# Minibinder mutants against a Verrucomicrobium PIG-L deacetylase family protein

The target was a PIG-L deacetylase family protein from Verrucomicrobium, possibly one domain of it.

Target sequence: MNTCTSALLTAQLLKRAEPVLSVSQVPVVVVAPHEDDETFGCGGLIALKRQLGVPVTVVFVSDGGGGYQEGTTAPPDIVAVREKEALEATGVLGVPVEHVQFLHYPDTRLGKLDEVDRRRLVSTLTECFNQHAQLEVYVTHQRDLHPDHEATCRAVMEAVSRSSSQVRLFEYPIWIRWMGKFHRNLQWSDFPGLIKVSIAPVHATKLRAIQAYTSQIGMLGRAHLRCYEQVWEIFVERPRPHQP

Starting minibinder: GKLKSPNLPRVMELLQGMAESYKKEMEAAKKAGDKEKQEEVREVHDDYLKAIAVGFRVDLKDAREEFERRVEKL

Folding the sequences together gives this model.
């Protein structure tokens, strides 16, 4: 009885979520495993914060190099293509170019980094978080199906635990919004501090940002894209992880 | 021949859940005689396959064949 379908899960998440109609003045770092995750999961949040003049930094962890259909010829320079699309999308959302970082870890391999690279990633994120005395950090949900998303969440949680800043940690679902019904043993305890942020005022802006990802949206189905086009964004707020 | 993915266990779990979903929804649509719903079920599950192929680095043809095999066995 604890298993959810994607349709039931989305409806139940929206029903259970505490509505949030305005965003805080606290600076934001959005950590995205791949170019598009920040816009799909957080595009409305980002645009709302930027309308208020709140600093937003977006950090792309992977190089996006796997972002083409398997079994076809990789587009020449797919990494550069996705980087350009990301700058266009984040620009539409109001993020200055100097507040966008590309870490270029290998796409599809974030859960398999060697210890040196993993520690470097955590250190880079920690330094990023330390730039503000108070900070909201957004990362993909810890059980978001995709191994890169789950690994990114683990790296962020470690970086938050090491940060000297007052951090509130939020997780945004990407894959579980529409494929969550296939996730074995997904439980309501996976969604503590569940909120939904109204993005109606910036909905058109988010839709424009999604369209900047031309190399990606053509490969996705209409049902998949519609999950990110709703007037609510869903977040889980986690207690701050502690370093024992 | 066989499916290849950087995270094959997760892919196989998703394909099994998709096969079960497809079988249930398609049987209901056929029992109701609803041809429009039957096509919708096919399109939605093809969208899931496309997303898995891109997101999990799986050959789309191989993923479709494995999905169909699992549906047949149900």
């Amino acid at each position: 009885m604890n298993t959810c379908t994607s349709a039931l899960l989305t409806a139940q998440l929206l029903k259970r979520a505490e509505p949030v109609l305005s965003v805080s003045q606290v600076p934001v770092v959005v950590v995205a495993p791949h170019e598009d995750d920040e816009t799909f999961g957080c595009g409305g949040l980002i645009a709302l914060k930027r309308q208020l003049g709140v600093p937003v930094t977006v950090v792309f962890v992977s190089d996006g190099g796997g972002g083409y259909q398997e079994g076809t010829t990789a587009p020449p320079d797919i990494v550069a293509v996705r980087e350009k699309e990301a700058l266009e999308a984040t620009g539409v959302l109001g993020v200055p170019v100097e507040h966008v970082q590309f870490l270029h870890y290998p796409d599809t391999r974030l859960g398999k980094l060697d210890e040196v690279d993993r520690r470097r990633l955590v250190s880079t994120l920690t330094e990023c978080f330390n730039q503000h005395a108070q900070l909201e950090v957004y990362v993909t949900h810890q059980r978001d199906l995709h191994p890169d998303h789950e690994a990114t969440c683990r790296a962020v949680m470690e970086a938050v635990s090491r940060s000297s800043s007052q951090v509130r940690l939020f997780e945004y679902p990407i894959w579980i919004r529409w494929m969550g019904k296939f996730h074995r043993n997904l439980q309501w305890s996976d969604f503590p501090g569940l909120i939904k942020v109204s993005i109606a005022p910036v909905h058109a802006t988010k839709l424009r940002a999604i369209q900047a990802y031309t190399s990606q949206i053509g490969m996705l189905g209409r049902a998949h894209l519609r999950c990110y086009e709703q007037v609510w964004e869903i977040f889980v707020e986690r207690p701050r992880p502690h370093q024992p | 021949g066989k499916l290849k993915s950087p995270n094959l266990p997760r892919v196989m779990e998703l394909l099994q859940g998709m096969a079960e979903s497809y079988k249930k929804e398609m049987e209901a649509a056929k029992k109701a005689g609803d041809k429009e719903k039957q096509e919708e079920v096919r399109e939605v599950h093809d969208d899931y396959l496309k997303a898995i192929a891109v997101g999990f680095r799986v050959d789309l043809k191989d993923a479709r064949e494995e999905f169909e095999r699992r549906v047949e066995k149900l």

All structures here were modelled, and every gain, loss or lack of change is a computed estimate rather than a measurement.

## D59E

Binder Asp59, in a loop, only grazed target Glu70 and Gly71. Replacing it with glutamate made no appreciable difference to the calculation, so the starting design remained the reference, the best so far. Glu59 rested against target Glu70, but binder Arg57 lost its salt bridge to that residue, possibly offsetting any gain.

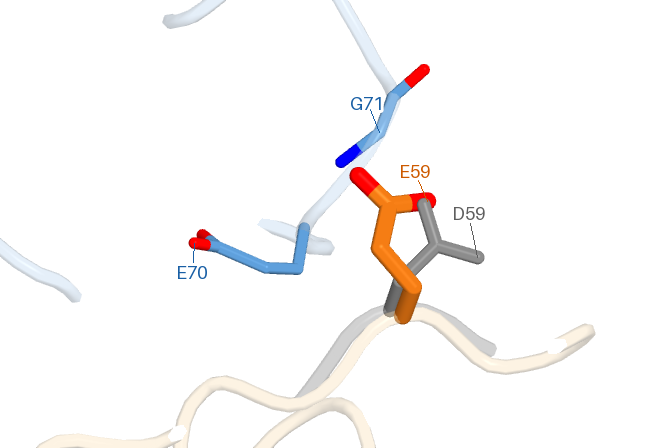
D59E near target Glu70 and Gly71, with the old side chain gray, the new one orange and target residues blue. Throughout, dashed lines are the polar contacts of just the one model drawn; the description keeps to bonds found in a majority of the models.

## G17Y

Gly17, in the binder's first helix, made only slight contact with target Phe182. Tyrosine here was favored by the calculation, and this mutant became the reference. The ring lay against target Phe182 and Arg184, and binder Glu20 gained a salt bridge to Arg184. A side chain probably helped by covering surface that glycine left bare, and perhaps by steadying the helix.

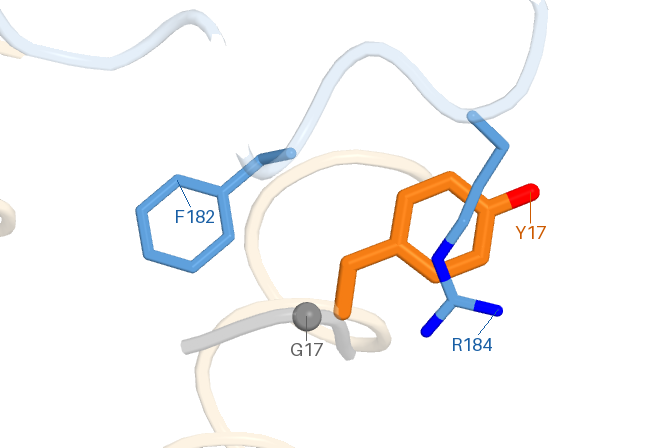
G17Y beside target Phe182 and Arg184.

## Y17K

The newly introduced Tyr17, touching target Phe182 and Arg184, was changed to lysine. Predicted affinity held roughly level, and the reference kept tyrosine. Lys17 still met Phe182, although the salt bridge from binder Glu20 and the hydrogen bond from binder Arg57 to target Tyr68 disappeared. Lysine's long aliphatic stem apparently served in place of a ring.

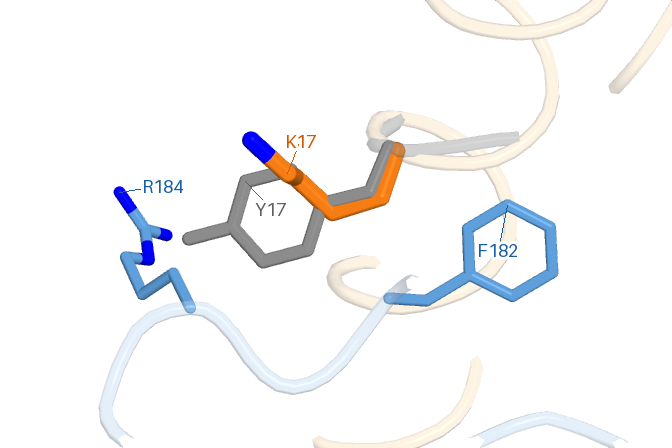
Y17K with target Phe182 and Arg184.

## K37Y

Lys37, in the binder's second helix, had no lasting target contact. The calculation was indifferent to tyrosine here, and the mutation was not retained. Tyr37 also stayed clear of the target, suggesting a position outside the interface.

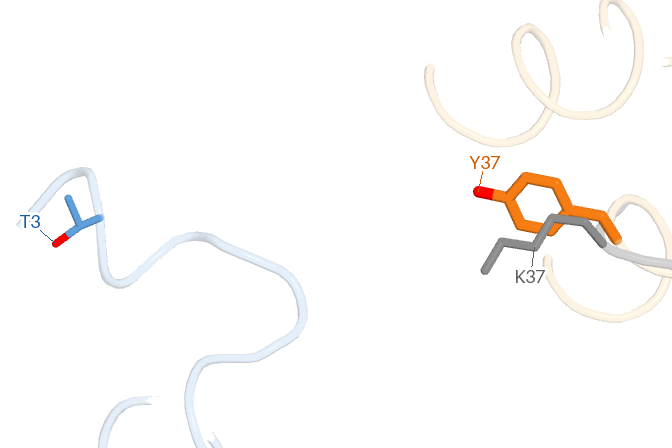
K37Y and target Thr3.

## A53F

Binder Ala53, in the second helix, brushed target Glu70. Phenylalanine was neither favored nor disfavored, leaving the reference unchanged. Its ring reached target Met219. Meanwhile binder Arg57 traded contacts with target Tyr68 and Thr108 for a salt bridge to Asp107, close to the like-charged Arg82. These changes may have cancelled out.

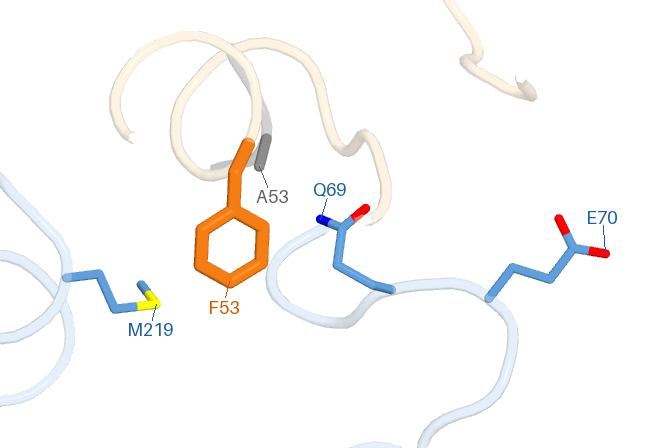
A53F among target Gln69, Glu70 and Met219.

## A51E

Ala51, also in the binder's second helix, sat against target Trp175. Glutamate was expected to leave affinity about the same and was not adopted. It contacted target Trp175, Trp178, Leu220 and His224, and hydrogen-bonded to His224 and the Gly221 backbone. The cost of stripping water from a carboxylate may have consumed what those bonds offered.

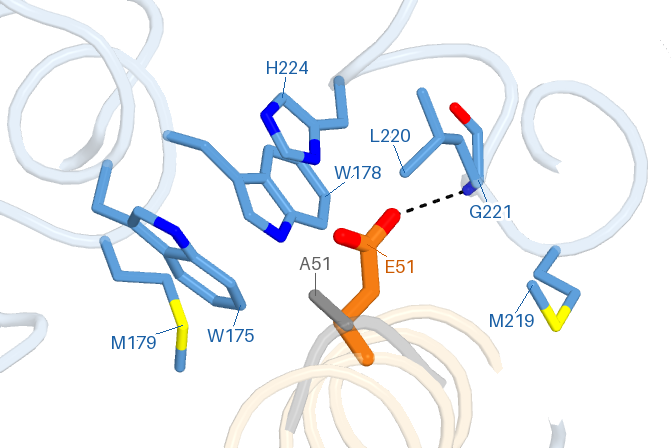
A51E with target Trp175, Trp178, Leu220, Gly221 and His224.

## K37L

Binder Lys37, which lacked a steady partner, was changed to leucine. The calculation showed no real preference, and lysine stayed. Leu37 merely skimmed target Met1, again consistent with a peripheral position.

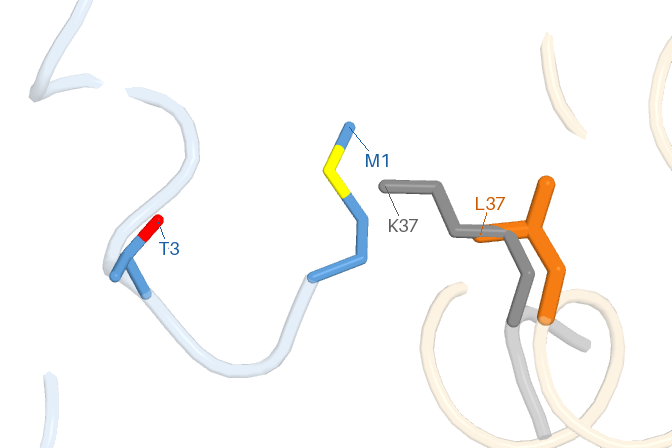
K37L near target Met1 and Thr3.

## D47F

Asp47, in the binder's second helix, lay against target Trp178 and Gly221. Phenylalanine was expected to reduce affinity and was dropped. The ring contacted target His224 instead, while binder Tyr48 lost Trp178 and binder Ala51 shifted from Trp175 to Trp178. Its bulk may have disturbed how the helix sat on the two tryptophans.

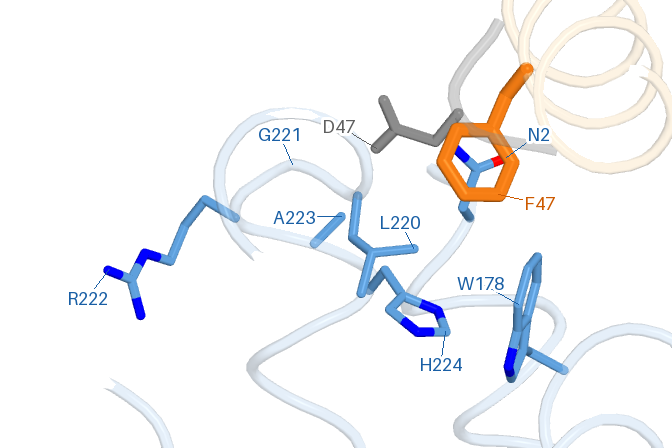
D47F with target Trp178, Gly221 and His224.

## Y48E, I52V, D59M and L60V

In the binder's second helix, Tyr48 touched target Trp178, Met179, Lys181 and Phe182, and Ile52 touched Met179. Binder Asp59 and Leu60 both bordered target Glu70, the leucine only faintly. The calculation strongly disfavored the four mutations together, and none was kept. No reliable bound arrangement emerged. Putting a charge in place of a ring on a largely hydrophobic patch was a plausible cause, but Y48E was not tested alone.

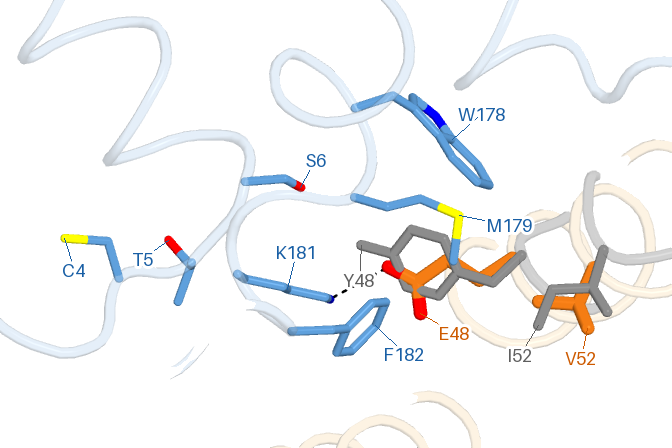
Y48E and I52V with target Trp178, Met179, Lys181 and Phe182.

## E20A, K37E, D47P and I52V

Binder Glu20 formed a salt bridge with target Arg184, and Lys37 had no partner. Binder Asp47 met target Trp178 and Gly221, while Ile52 met Met179. This mutant was computed to be on a par with the reference and did not replace it. Ala20 and Glu37 made no steady contacts, Pro47 kept Trp178, and Val52 scarcely reached Met179. The salt bridge thus looked dispensable, and compact residues seemed tolerable at 47 and 52.

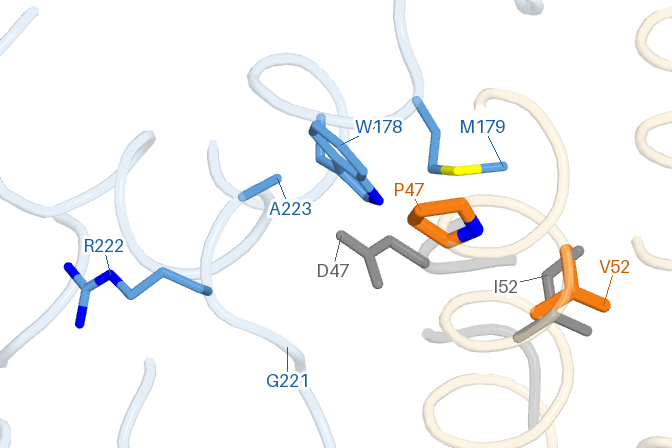
D47P and I52V near target Trp178, Met179 and Gly221.

## E40Y, D47L, R57Y and V58H

In the binder's second helix, Glu40 grazed target Met1 and Cys4, and Asp47 touched Trp178 and Gly221. In the following loop, Arg57 lay against target Gly66 and Thr108 and hydrogen-bonded to Tyr68, while Val58 brushed Glu70. The combination was expected to reduce affinity sharply and was discarded.

Tyr40 met target Thr3, Leu47 kept Trp178, and His58 had no steady contact. Tyr57 retained target Gly66 and Thr108 and hydrogen-bonded to Asp107, while binder Asp59 sat close to the like-charged target Glu70. That repulsion or the loss of arginine's charge may have contributed, though no mutation was isolated.

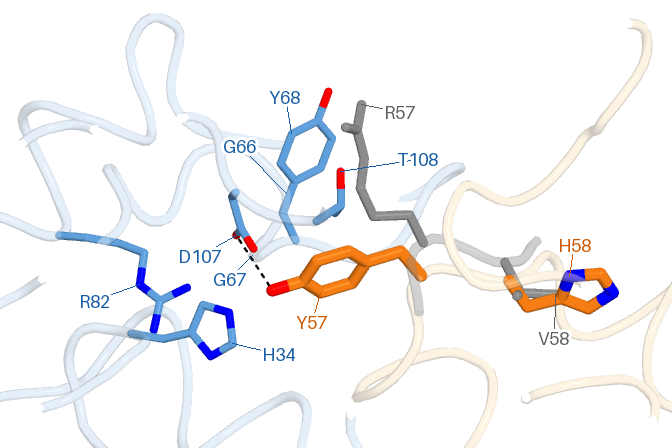
R57Y and V58H with target Gly66, Tyr68, Asp107 and Thr108.

## G55M

Gly55, near the end of the binder's second helix, hydrogen-bonded through its backbone to target His146. Methionine was disfavored by the calculation, so glycine remained. Met55 pressed against target His146 and Trp175, but neighboring binder Phe56 lost both, and binder Pro6 lost target Thr108. The added side chain probably crowded a spot where the backbone needed to approach closely.

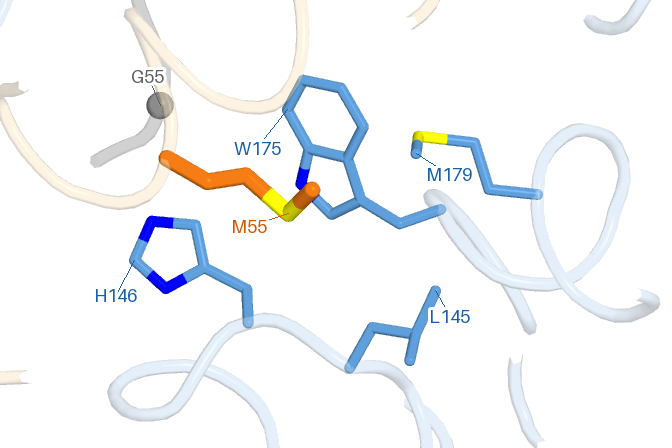
G55M beside target His146 and Trp175.

## N7V, R10Q, Y48L and R57L

Binder Asn7, in the opening loop, touched target Pro147. Arg10, in the first helix, lay along target Leu145, hydrogen-bonded to its backbone and formed a salt bridge with Glu150. Binder Tyr48 covered target Trp178, Met179, Lys181 and Phe182, and Arg57 engaged Gly66, Tyr68 and Thr108. A large drop in affinity was predicted, and the reference stood. The mutant could not be placed on the target with confidence, probably because several anchors changed at once.

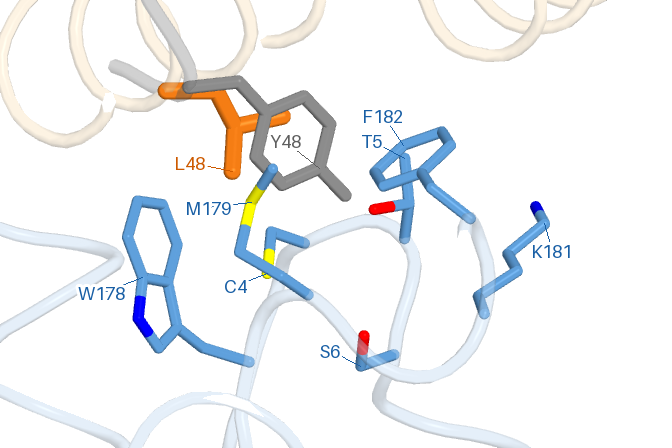
Y48L with target Trp178, Met179, Lys181 and Phe182.

## F56H

Binder Phe56, closing the second helix, nestled against target His146, Pro147 and Trp175. The calculation disfavored histidine, which was not carried forward. His56 kept His146 and Trp175 but lost Pro147, and binder Glu25 lost its salt bridge to target Lys181. A smaller, more polar ring likely filled this site less well.

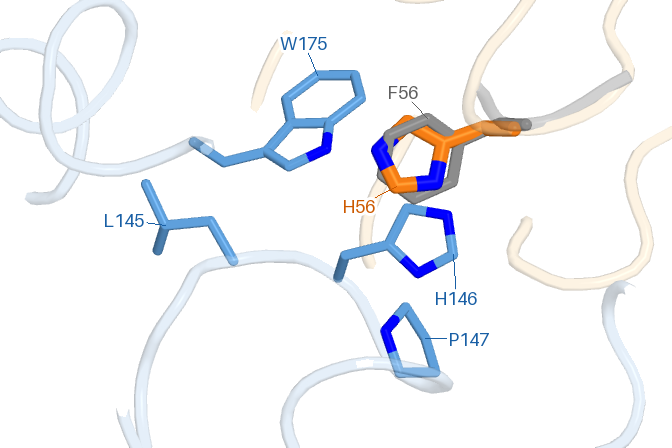
F56H among target His146, Pro147 and Trp175.

## N7P, Y17F, G55S and L60N

Binder Asn7 touched target Pro147, Tyr17 touched Phe182 and Arg184, Gly55 made its backbone bond to His146, and Leu60 grazed Glu70. This set was heavily disfavored by the calculation and was set aside.

Phe17 and Asn60 preserved the old contacts, and Ser55 met target His146 and Trp175, hydrogen-bonding to the histidine. Pro7 lost target Pro147, however, and binder Pro6 came away from target Thr108 and Lys112. A displaced opening loop or crowding at 55 could have been responsible.

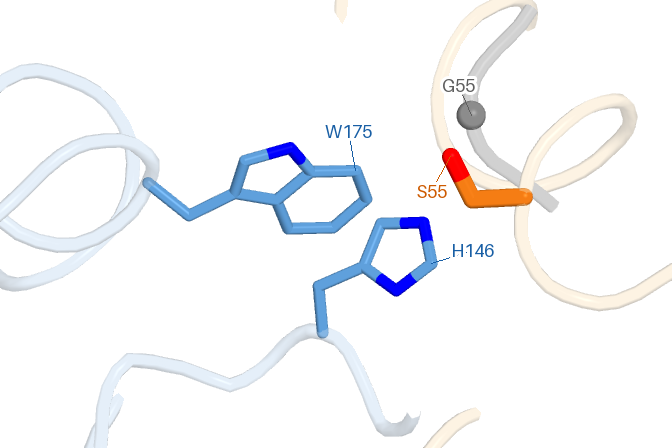
G55S next to target His146 and Trp175.

## E20D, E25Q, A53V and R57E

In the binder's first helix, Glu20 and Glu25 formed salt bridges with target Arg184 and Lys181, respectively. Binder Ala53 brushed target Glu70, and Arg57 engaged Gly66, Tyr68 and Thr108. Together, the mutations were expected to reduce affinity greatly, and the reference was unchanged.

Asp20 kept its bridge, Gln25 hardly reached target Lys181, and Val53 met Gln69. Glu57 hydrogen-bonded to target Thr108 and paired with Arg109. Those new bonds notwithstanding, reversing the charge near target Asp107, or losing the Lys181 bridge, may have been costly.

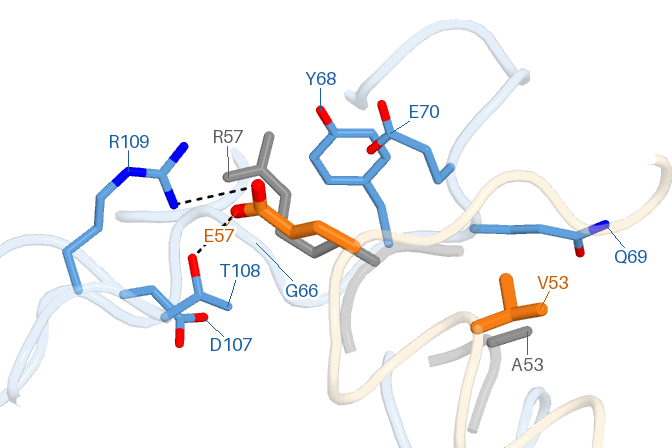
R57E and A53V with target Gln69, Asp107, Thr108 and Arg109.

## V11I, Y17K, M18I and E68K

In the binder's first helix, Val11 had no steady target contact, Tyr17 touched target Phe182 and Arg184, and Met18 touched Phe182. Binder Glu68, in the third helix, had no partner. This mutant was expected to enhance affinity and became the reference.

Ile18 contacted both Met179 and Phe182 of the target, and Lys17 kept Phe182 despite the nearby positive charge of Arg184. Ile11 and Lys68 stayed off the interface. Binder Arg57 gained target Gly67 and Asp107 but lost its bond to Tyr68. Y17K alone had been neutral, and better hydrophobic packing by Ile18 was a plausible but unisolated explanation.

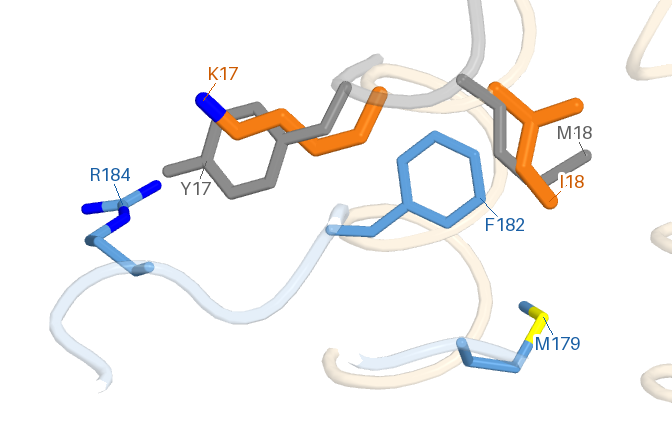
Y17K and M18I with target Met179, Phe182 and Arg184.

## Overall best design

The last mutant was the best, strongly favored over the start by the calculation and with a confidently modelled interface. Relative to the start, it carried V11I, G17K, M18I and E68K.

Final sequence: GKLKSPNLPRIMELLQKIAESYKKEMEAAKKAGDKEKQEEVREVHDDYLKAIAVGFRVDLKDAREEFKRRVEKL

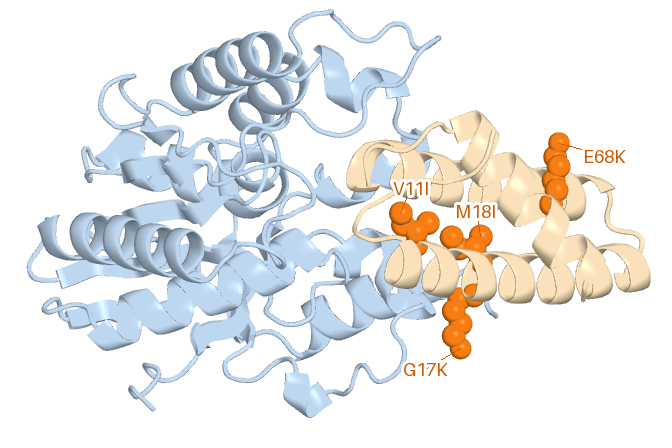
The final complex, with the target pale blue, the binder pale orange and side chains that differ from the start as orange spheres.

## What the predictions favor

Around target Trp178, Met179 and Phe182, the predictions favored nonpolar cover from binder Tyr48, Ile18 and Ile52, plus a long or aromatic side chain at 17. At target His146, Pro147 and Trp175, they preferred glycine at binder position 55 and phenylalanine at 56.

Polar contacts framed this core: binder Arg10 with target Glu150 and the Leu145 backbone, Glu25 with target Lys181, and Arg57 with target Asp107. Binder Pro6 and Asn7 held the opening loop against target Thr108 and Pro147. Every mutant replacing Asn7, Arg10, Glu25, Tyr48 or Arg57 was strongly disfavored, though always alongside other mutations.

Binder positions 20, 37, 51, 53 and 59 tolerated some change without predicted gain, even where contacts were added. The predictions argued against a bulky ring at 47, a side chain at 55, a polar ring at 56, and changing several anchors together.